# Mutations in a minibinder against a bacterial glutamine amidotransferase domain

The binder covers a surface made of two helical stretches and several nearby loops on a bacterial glutamine amidotransferase domain-containing protein. The patch mixes aromatic, aliphatic and charged side chains, and the 65-residue binder meets it with its second and third helices and its C-terminus.

Target sequence: MNDQPIKIAILDSVPKFHWRDDNNITDGEKFVSLLEPENINAKFDIFYVSEYEFPNNIESYDGYLLTGSPVSVHDDYDWIKMLSDFIGKANNKNKPIVGVCFGHQLIAKYFGGVVGNNEKGWMIGNFPLEIEINFPWMKKKVNTTDLYHFNKERVIKLPEGAISFASSEDYPYYAYTIGDNIVCLQGHPEQPKRAMYNFLEVTKAVLSEKDIEKANSCIGSGKSNSVVWAQWIMDFFGSHFPPKN

Starting binder: GVREEAEALIAAARYVLDNKSTSKELAKVAYGAHDLIMANPDDDSDSMQELRALLKLVKAKWMVR

Structure prediction before any mutation:
């Protein structure tokens, strides 16, 4: 019998001057709220890596999740290099790692992929994704899902050996795996509709009226399958627990 | 003092908004303004109100860079 909880460290990459933007709730806290219902035996600790808070010991956690951020993986912050080094060490110990948005891009860049700008600018809203592979750890099998997304950069070339498993016509590599211990997604299962409108309000100064109308329509009519993705994230972590040493 | 710090941050914010500025320059202003505002949540002075408004613009410019 194993009375120990699965312990997941959430590595929150959002600079603190953005923490108040959505009801004073951090992205790390949004992930706890999203994931906790999907496995009540899980415990989450949040580390604010943009403020230089990192776990002291990689072995203290059973898995790691990287949040999104309005920061680019190309920005010149020391904590980005520290985060990349940390992920490399966690990967060397074969820890399960989930990367979301910024995390999806950082992990791709770290392993030799390429992150660049979307040709069409900001991708905002929601659209159906084709699920190209249902891995055995994905307990819910579906052919399509939706997620909210808000990004101007994307993975344009996957690392060698990475496997894409979700895409749309305009967005290859929406989700991918590396080996058996890394899963990444571009979209935001943790972000509610209100947060999408807040992001749009901030960015509207650099969008055309046509792009603003399209974004409003996509957010308004869209539904996010956030629960499906939350279940898959916890299925993934659960598939690596208990750890084998 | 708080007024002097707010006025210095207002000047810095206007400079980075009016000129081409790097992500680091924008973030430095945003961090400074955020910290001063959070340390003085009840300060309703004209300077602090202006700083709050400018911080929103600096964050927006930073986010779209």

On the target, one helix presents Lys16, Phe17, His18, Arg20 and Asp21, and another presents Phe199, Val202, Thr203 and Val206. Loops supply Pro15, Glu51, Pro70, Val71, Asp75, Asp76, Tyr77, Trp122 and Lys152.

All structures and outcomes are computed rather than measured, with each effect judged by comparing predicted interfaces. Every mutation is in the binder, and each mutant is made from and compared with the best design so far, initially the starting binder.

1. Tyr31 to His is expected to reduce affinity. In helix 2, the tyrosine lies against target Lys16 and Phe17 and hydrogen bonds to Glu51. Histidine keeps only the Phe17 contact, probably because it lacks the reach of the phenol group. Binder Met38 also loses its contact with target Arg20.

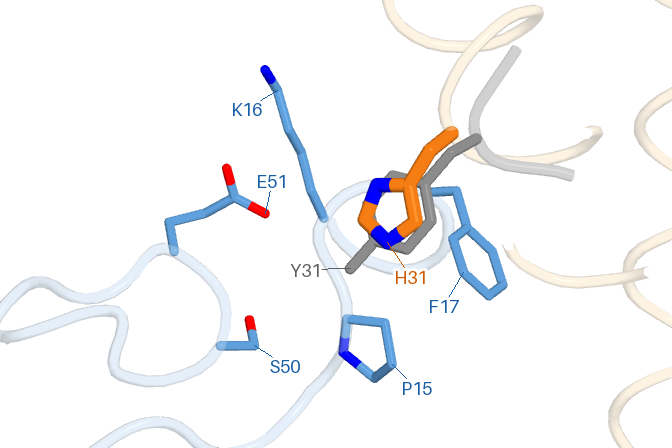
Tyr31 to His near target Lys16, Phe17 and Glu51, with the old side chain in gray, the new one in orange and target residues in blue. Only one of the repeated predictions is pictured each time, with dashes for its possible hydrogen bonds; the text goes by what most predictions agree on, which may be fewer bonds.

2. Lys24 to Gly is predicted to be neutral. This helix 2 lysine forms a salt bridge with target Asp76 and a hydrogen bond to its backbone, while glycine makes no lasting contact. The charge pair apparently contributes little, and the starting binder remains the best design so far.

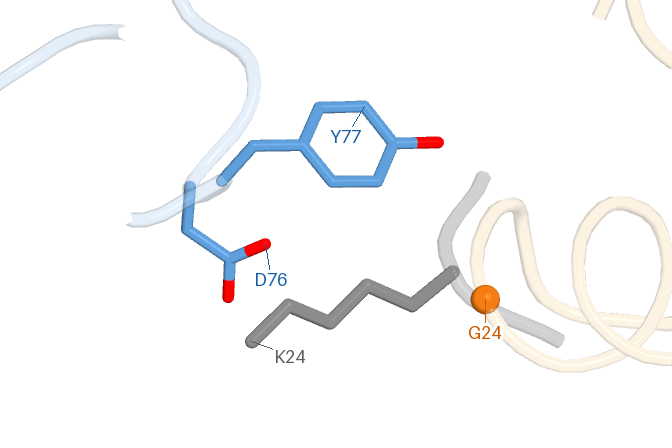
Lys24 to Gly near target Asp76 and Tyr77.

3. Lys24 to Ile with Tyr31 to Glu is predicted to be deleterious. Ile24 only grazes target Asp76. Glu31 retains target Phe17 but loses Lys16 and Glu51, whose charge it shares, and binder Met38 again leaves target Arg20. Since Lys24 seems dispensable, losing the tyrosine is the likelier cause.

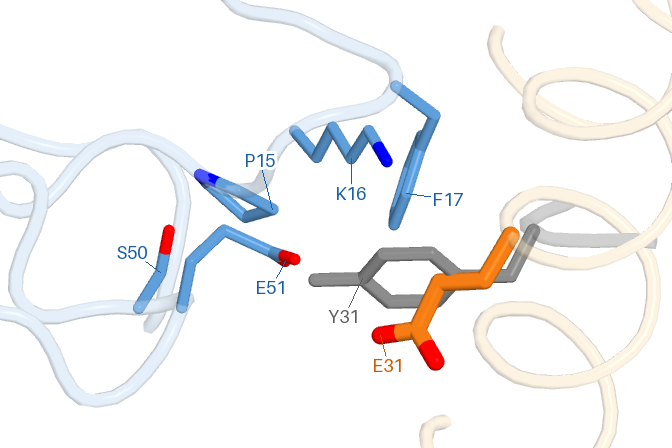
Tyr31 to Glu near target Lys16, Phe17 and Glu51.

4. Ala27 to Ile with Met63 to Gln is expected to reduce affinity. The mutant cannot be placed reliably on the target. Ala27 sits against target Phe17 and Tyr77, where a branched side chain may not fit. Met63, in helix 3, touches target His18, Pro70 and Val202, a largely nonpolar site that may suit an amide poorly. Either mutation could be responsible.

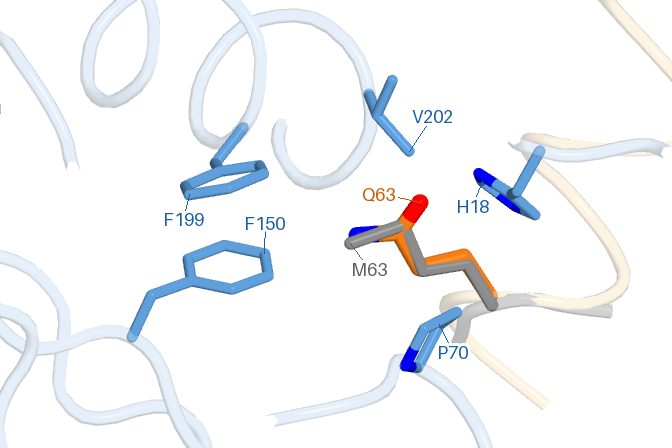
Met63 to Gln near target His18, Pro70 and Val202.

5. For Tyr31 to Asn with Asp35 to Glu, the prediction is a large loss of affinity, with no dependable binding mode. Asparagine is probably too short to replace the tyrosine's contacts. Glutamate keeps the charge that pairs Asp35 with target Lys16, but its extra length could disturb that salt bridge in helix 2.

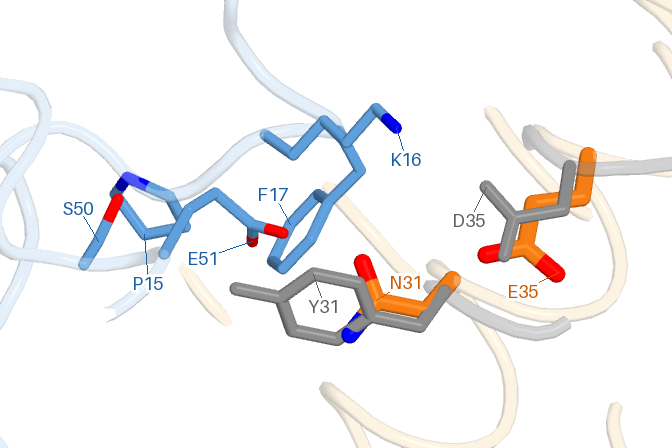
Tyr31 to Asn and Asp35 to Glu near target Lys16, Phe17 and Glu51.

6. Lys59 to Arg with Val64 to Ala is predicted to be deleterious, and the mutant's position is uncertain. In helix 3, Lys59 runs along target Phe17 and His18, hydrogen bonds to the Phe17 backbone and pairs with Asp21. Val64 nestles against target Trp122, Thr203 and Val206. The bulkier arginine may fit poorly, or alanine may bury too little surface.

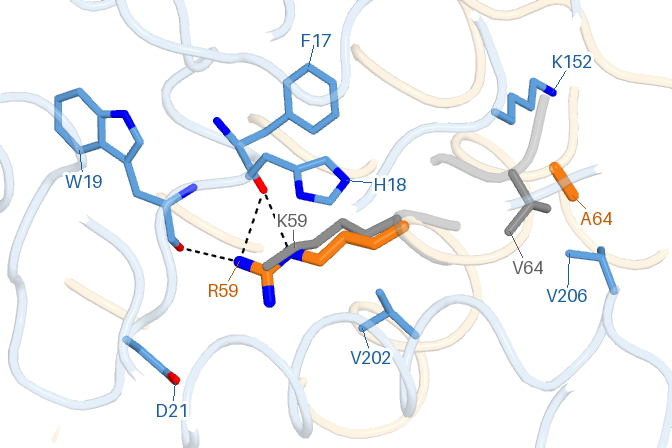
Lys59 to Arg and Val64 to Ala near target Phe17, Asp21 and Val206.

7. Lys20 to Pro with Arg65 to Lys is expected to enhance affinity. Binder position 20 lies in a loop and engages the target with neither side chain. At the C-terminus, a backbone hydrogen bond to target Lys152 fades to a marginal contact. Elsewhere, binder Ser23 gains a backbone hydrogen bond to target Tyr77 and binder Tyr31 reaches target Pro15, while binder Met38 loses target Arg20. Proline may stiffen the approach to helix 2, though the two effects cannot be separated. Both mutations are carried forward.

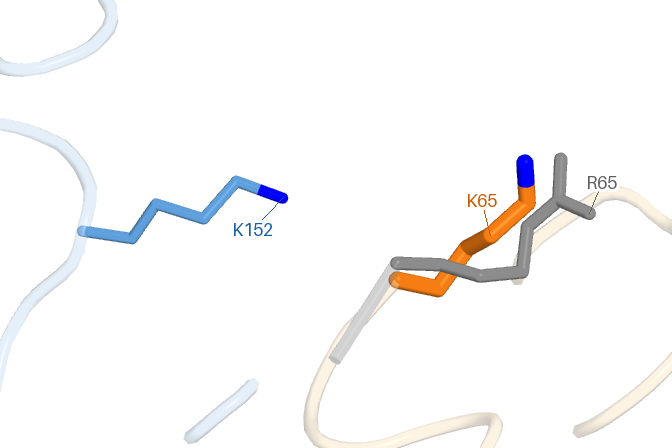
Arg65 to Lys near target Lys152.

8. Lys24 to Glu with Asp35 to Leu is predicted to be strongly deleterious, leaving no credible complex. The salt bridges to target Asp76 and Lys16 both lose their binder partners. Glu24 could repel Asp76, which glycine would not, and Leu35 offers Lys16 no countercharge.

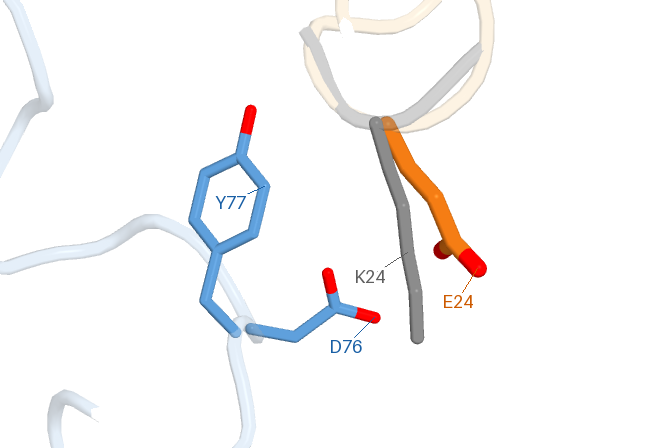
Lys24 to Glu near target Asp76 and Tyr77, with the mutant laid onto the earlier design's pose.

9. Met38 to Glu with Leu55 to Phe is predicted to be beneficial. Neither original residue holds a consistent contact in the best design so far. Now Glu38, in helix 2, rests against target Arg20 and forms a salt bridge with it, while Phe55, in helix 3, meets the ring of target Phe17. Charge pairing and aromatic contact could each help, and binder Tyr31 slips off target Pro15 without cancelling the gain. Both mutations are kept.

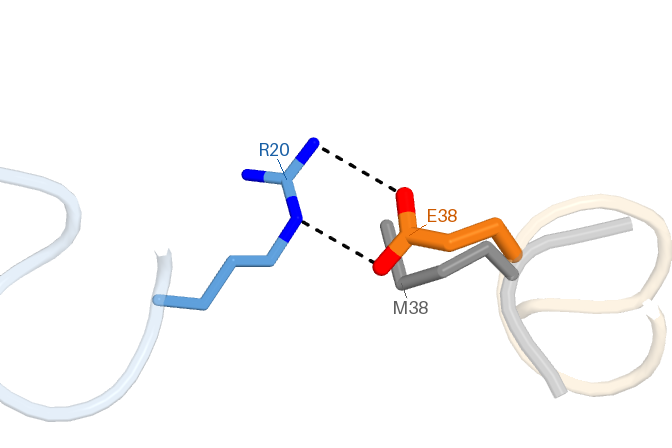
Met38 to Glu near target Arg20.

10. Tyr31 to Asp with Lys65 to Tyr is expected to reduce affinity sharply, and the model finds no trustworthy placement. Aspartate removes the ring lying against target Lys16, Phe17 and Glu51 and brings a like charge near Glu51. Lys65 here bonds to target Lys152 through its backbone, which tyrosine could also do, so suspicion falls mainly on position 31.

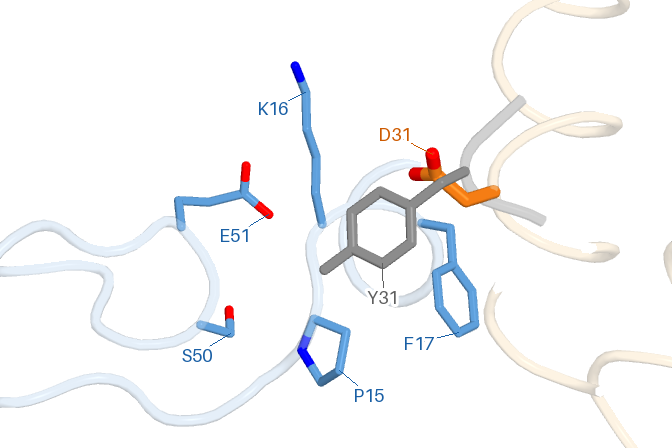
Tyr31 to Asp near target Lys16, Phe17 and Glu51.

11. Tyr31 to Pro alone brings a large predicted drop in affinity, and the binding mode is unresolved. Proline cannot supply the hydrogen bond to target Glu51. It also lacks a backbone amide hydrogen, so it may distort helix 2 as well as removing the aromatic surface.

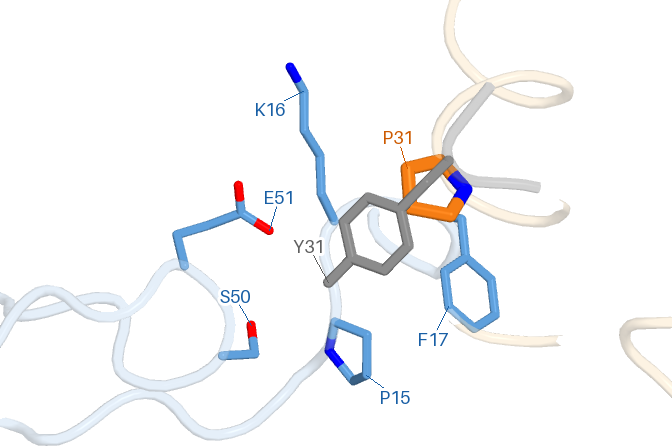
Tyr31 to Pro near target Lys16, Phe17 and Glu51.

12. Lys24 to Gly with Asp35 to Ser is predicted to be highly deleterious, with no settled orientation on the target. Gly24 alone was neutral in the starting binder, which points to Ser35 and the loss of the salt bridge to target Lys16. That remains an inference, because the surrounding design has since changed.

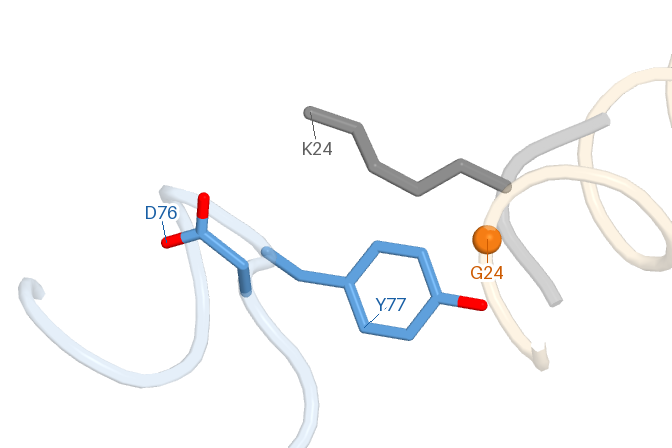
Lys24 to Gly near target Asp76 and Tyr77.

13. His34 to Lys is expected to reduce affinity greatly. The mutant cannot be docked with confidence. The histidine ring in helix 2 lies against target Lys16 and Phe17, and lysine replaces it with a flexible, positive chain. Lost ring contact and repulsion from Lys16 are both plausible causes.

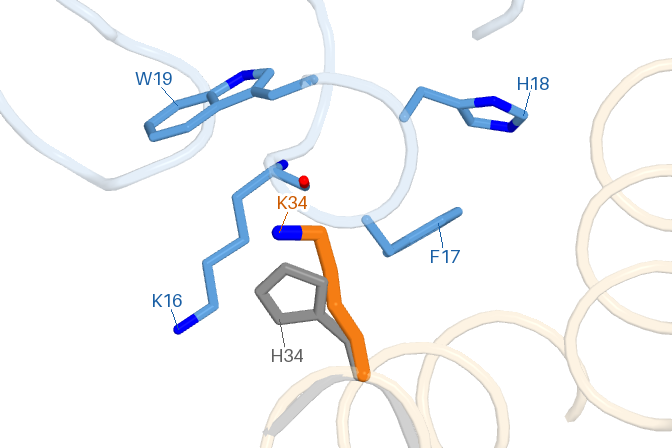
His34 to Lys near target Lys16 and Phe17, with the mutant laid onto the earlier design's pose.

14. With Phe55 to His and Lys59 to Met, predicted affinity falls steeply and no reliable complex emerges. Histidine offers target Phe17 a smaller, more polar ring. Methionine keeps a long aliphatic chain but cannot pair with target Asp21 or donate the hydrogen bond to the Phe17 backbone. Their separate costs are unknown.

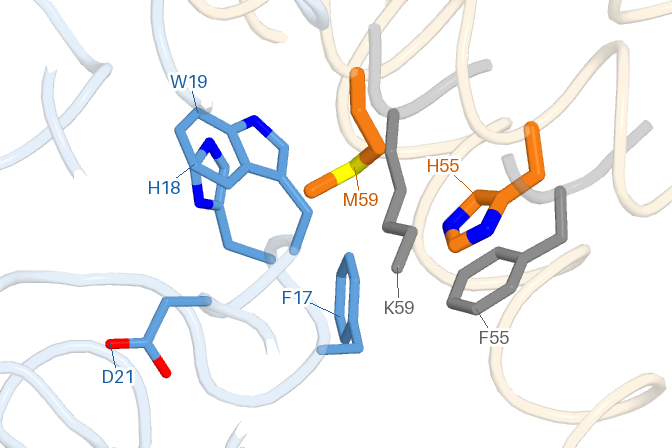
Phe55 to His and Lys59 to Met near target Phe17, His18 and Asp21.

15. Ala27 to Gly with Glu38 to Arg is predicted to be deleterious. Without the methyl group, position 27 only brushes target Phe17 and Tyr77. Arg38 disengages from target Arg20, as like charges would suggest. Binder Tyr31 regains target Pro15, but binder Lys24 loosens from target Asp76, and binder Lys59 loses target His18 and its bond to the Phe17 backbone.

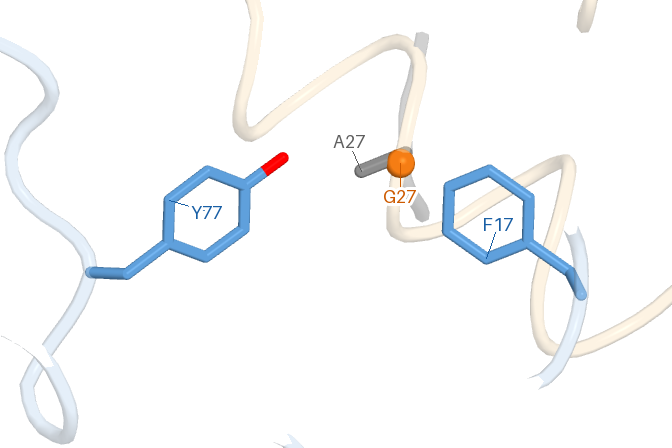
Ala27 to Gly near target Phe17 and Tyr77.

16. Ser23 to Asp with Ala60 to Lys is expected to reduce affinity substantially, leaving the binder's placement in doubt. Ser23, in helix 2, hydrogen bonds to target Tyr77, and aspartate would put a negative charge near target Asp75. Ala60, in helix 3, just reaches target Val202, where a long charged chain may be awkward. Either could explain the loss.

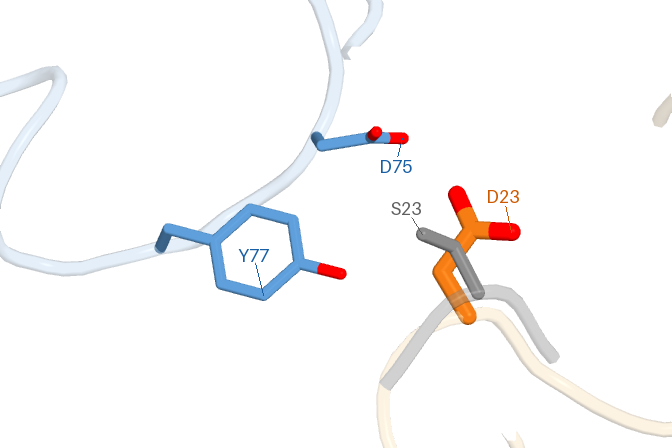
Ser23 to Asp near target Asp75 and Tyr77, with the mutant laid onto the earlier design's pose.

17. His34 to Tyr is predicted to be beneficial. Tyrosine touches the same target residues, Lys16 and Phe17, and its larger uncharged ring may cover them better. Binder Ser23 also settles against target Asp75 and Tyr77, and binder Tyr31 reaches target Pro15, although binder Lys59 gives up target His18 and the Phe17 backbone bond. The mutation is carried forward.

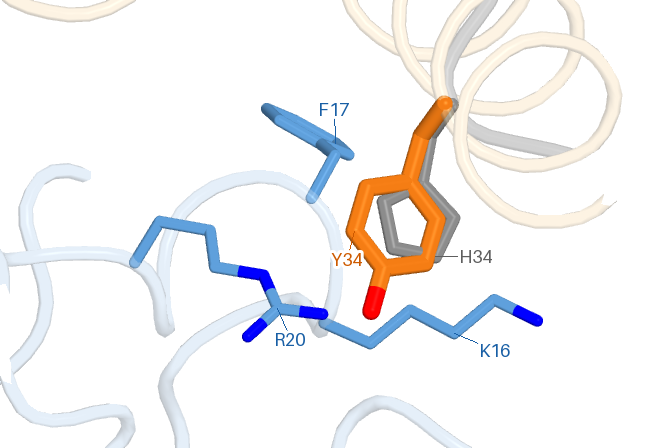
His34 to Tyr near target Lys16, Phe17 and Arg20.

18. Trp62 to His is expected to enhance affinity. In helix 3, tryptophan touches target Pro15, Phe17, His18, Pro70 and Val71 and hydrogen bonds to Tyr77. Histidine gives up Pro15 and Val71, keeps Phe17, Pro70 and the Tyr77 bond, and now hydrogen bonds to His18. Binder Lys59 regains target His18, while binder Tyr31 leaves target Pro15. A better polar match may outweigh the lost bulk, and the mutation is kept.

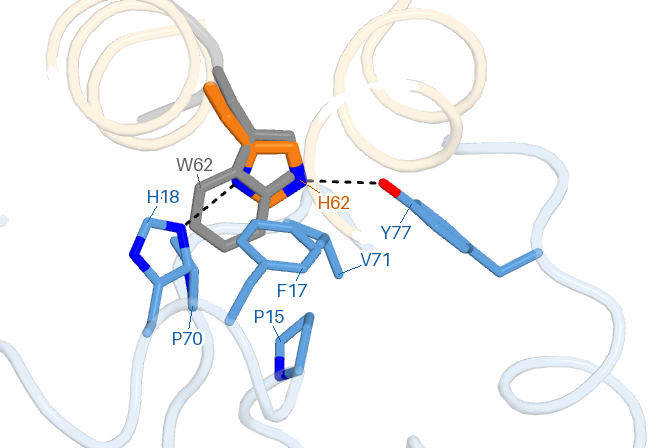
Trp62 to His near target Phe17, His18, Pro70 and Tyr77.

The best design overall carries Lys20 to Pro, His34 to Tyr, Met38 to Glu, Leu55 to Phe, Trp62 to His and Arg65 to Lys. Its interface is modelled with confidence, and it is predicted to bind far better than the starting binder.

Final binder: GVREEAEALIAAARYVLDNPSTSKELAKVAYGAYDLIEANPDDDSDSMQELRALFKLVKAKHMVK

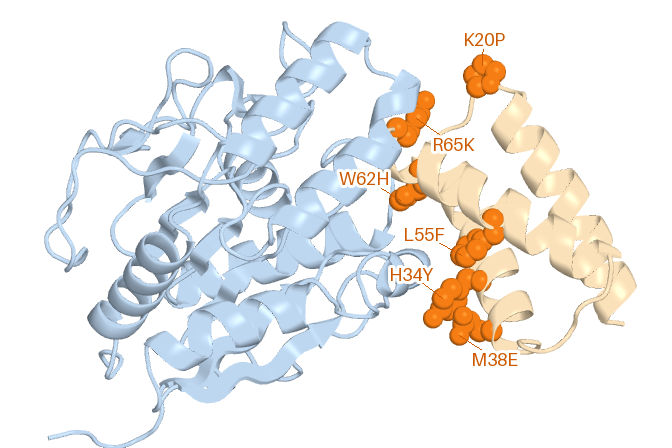
The whole final complex, with the target in pale blue, the binder in pale orange and side chains that differ from the start as orange spheres.

The predictions favor a binder that surrounds target Phe17, using small side chains at Ala27 and Ala30, rings at Tyr31, Tyr34, Phe55 and His62, and the long chain of Lys59. Tyr31 also bonds to target Glu51, and every mutant replacing it fares worse. Single mutations favor tyrosine at position 34 and, at 62, a compact ring that can hydrogen bond to target His18 and Tyr77.

Around this core, the predictions favor complementary charges: binder Asp35 with target Lys16, binder Glu38 with target Arg20, and binder Lys59 with target Asp21. Binder Ser23 offers a small polar group to target Asp75 and Tyr77, while binder Met63 and Val64 cover the nonpolar surface around target Pro70, Trp122, Phe199, Val202 and Val206. Support for these positions comes from the modelled contacts and paired mutations, so their individual weights are uncertain. The salt bridge from binder Lys24 appears optional.

The predictions argue against proline or short polar residues at binder position 31 and lysine at 34. More tentatively, they disfavor changing the size of Ala27, replacing Asp35, or facing the target's charged residues with like charges.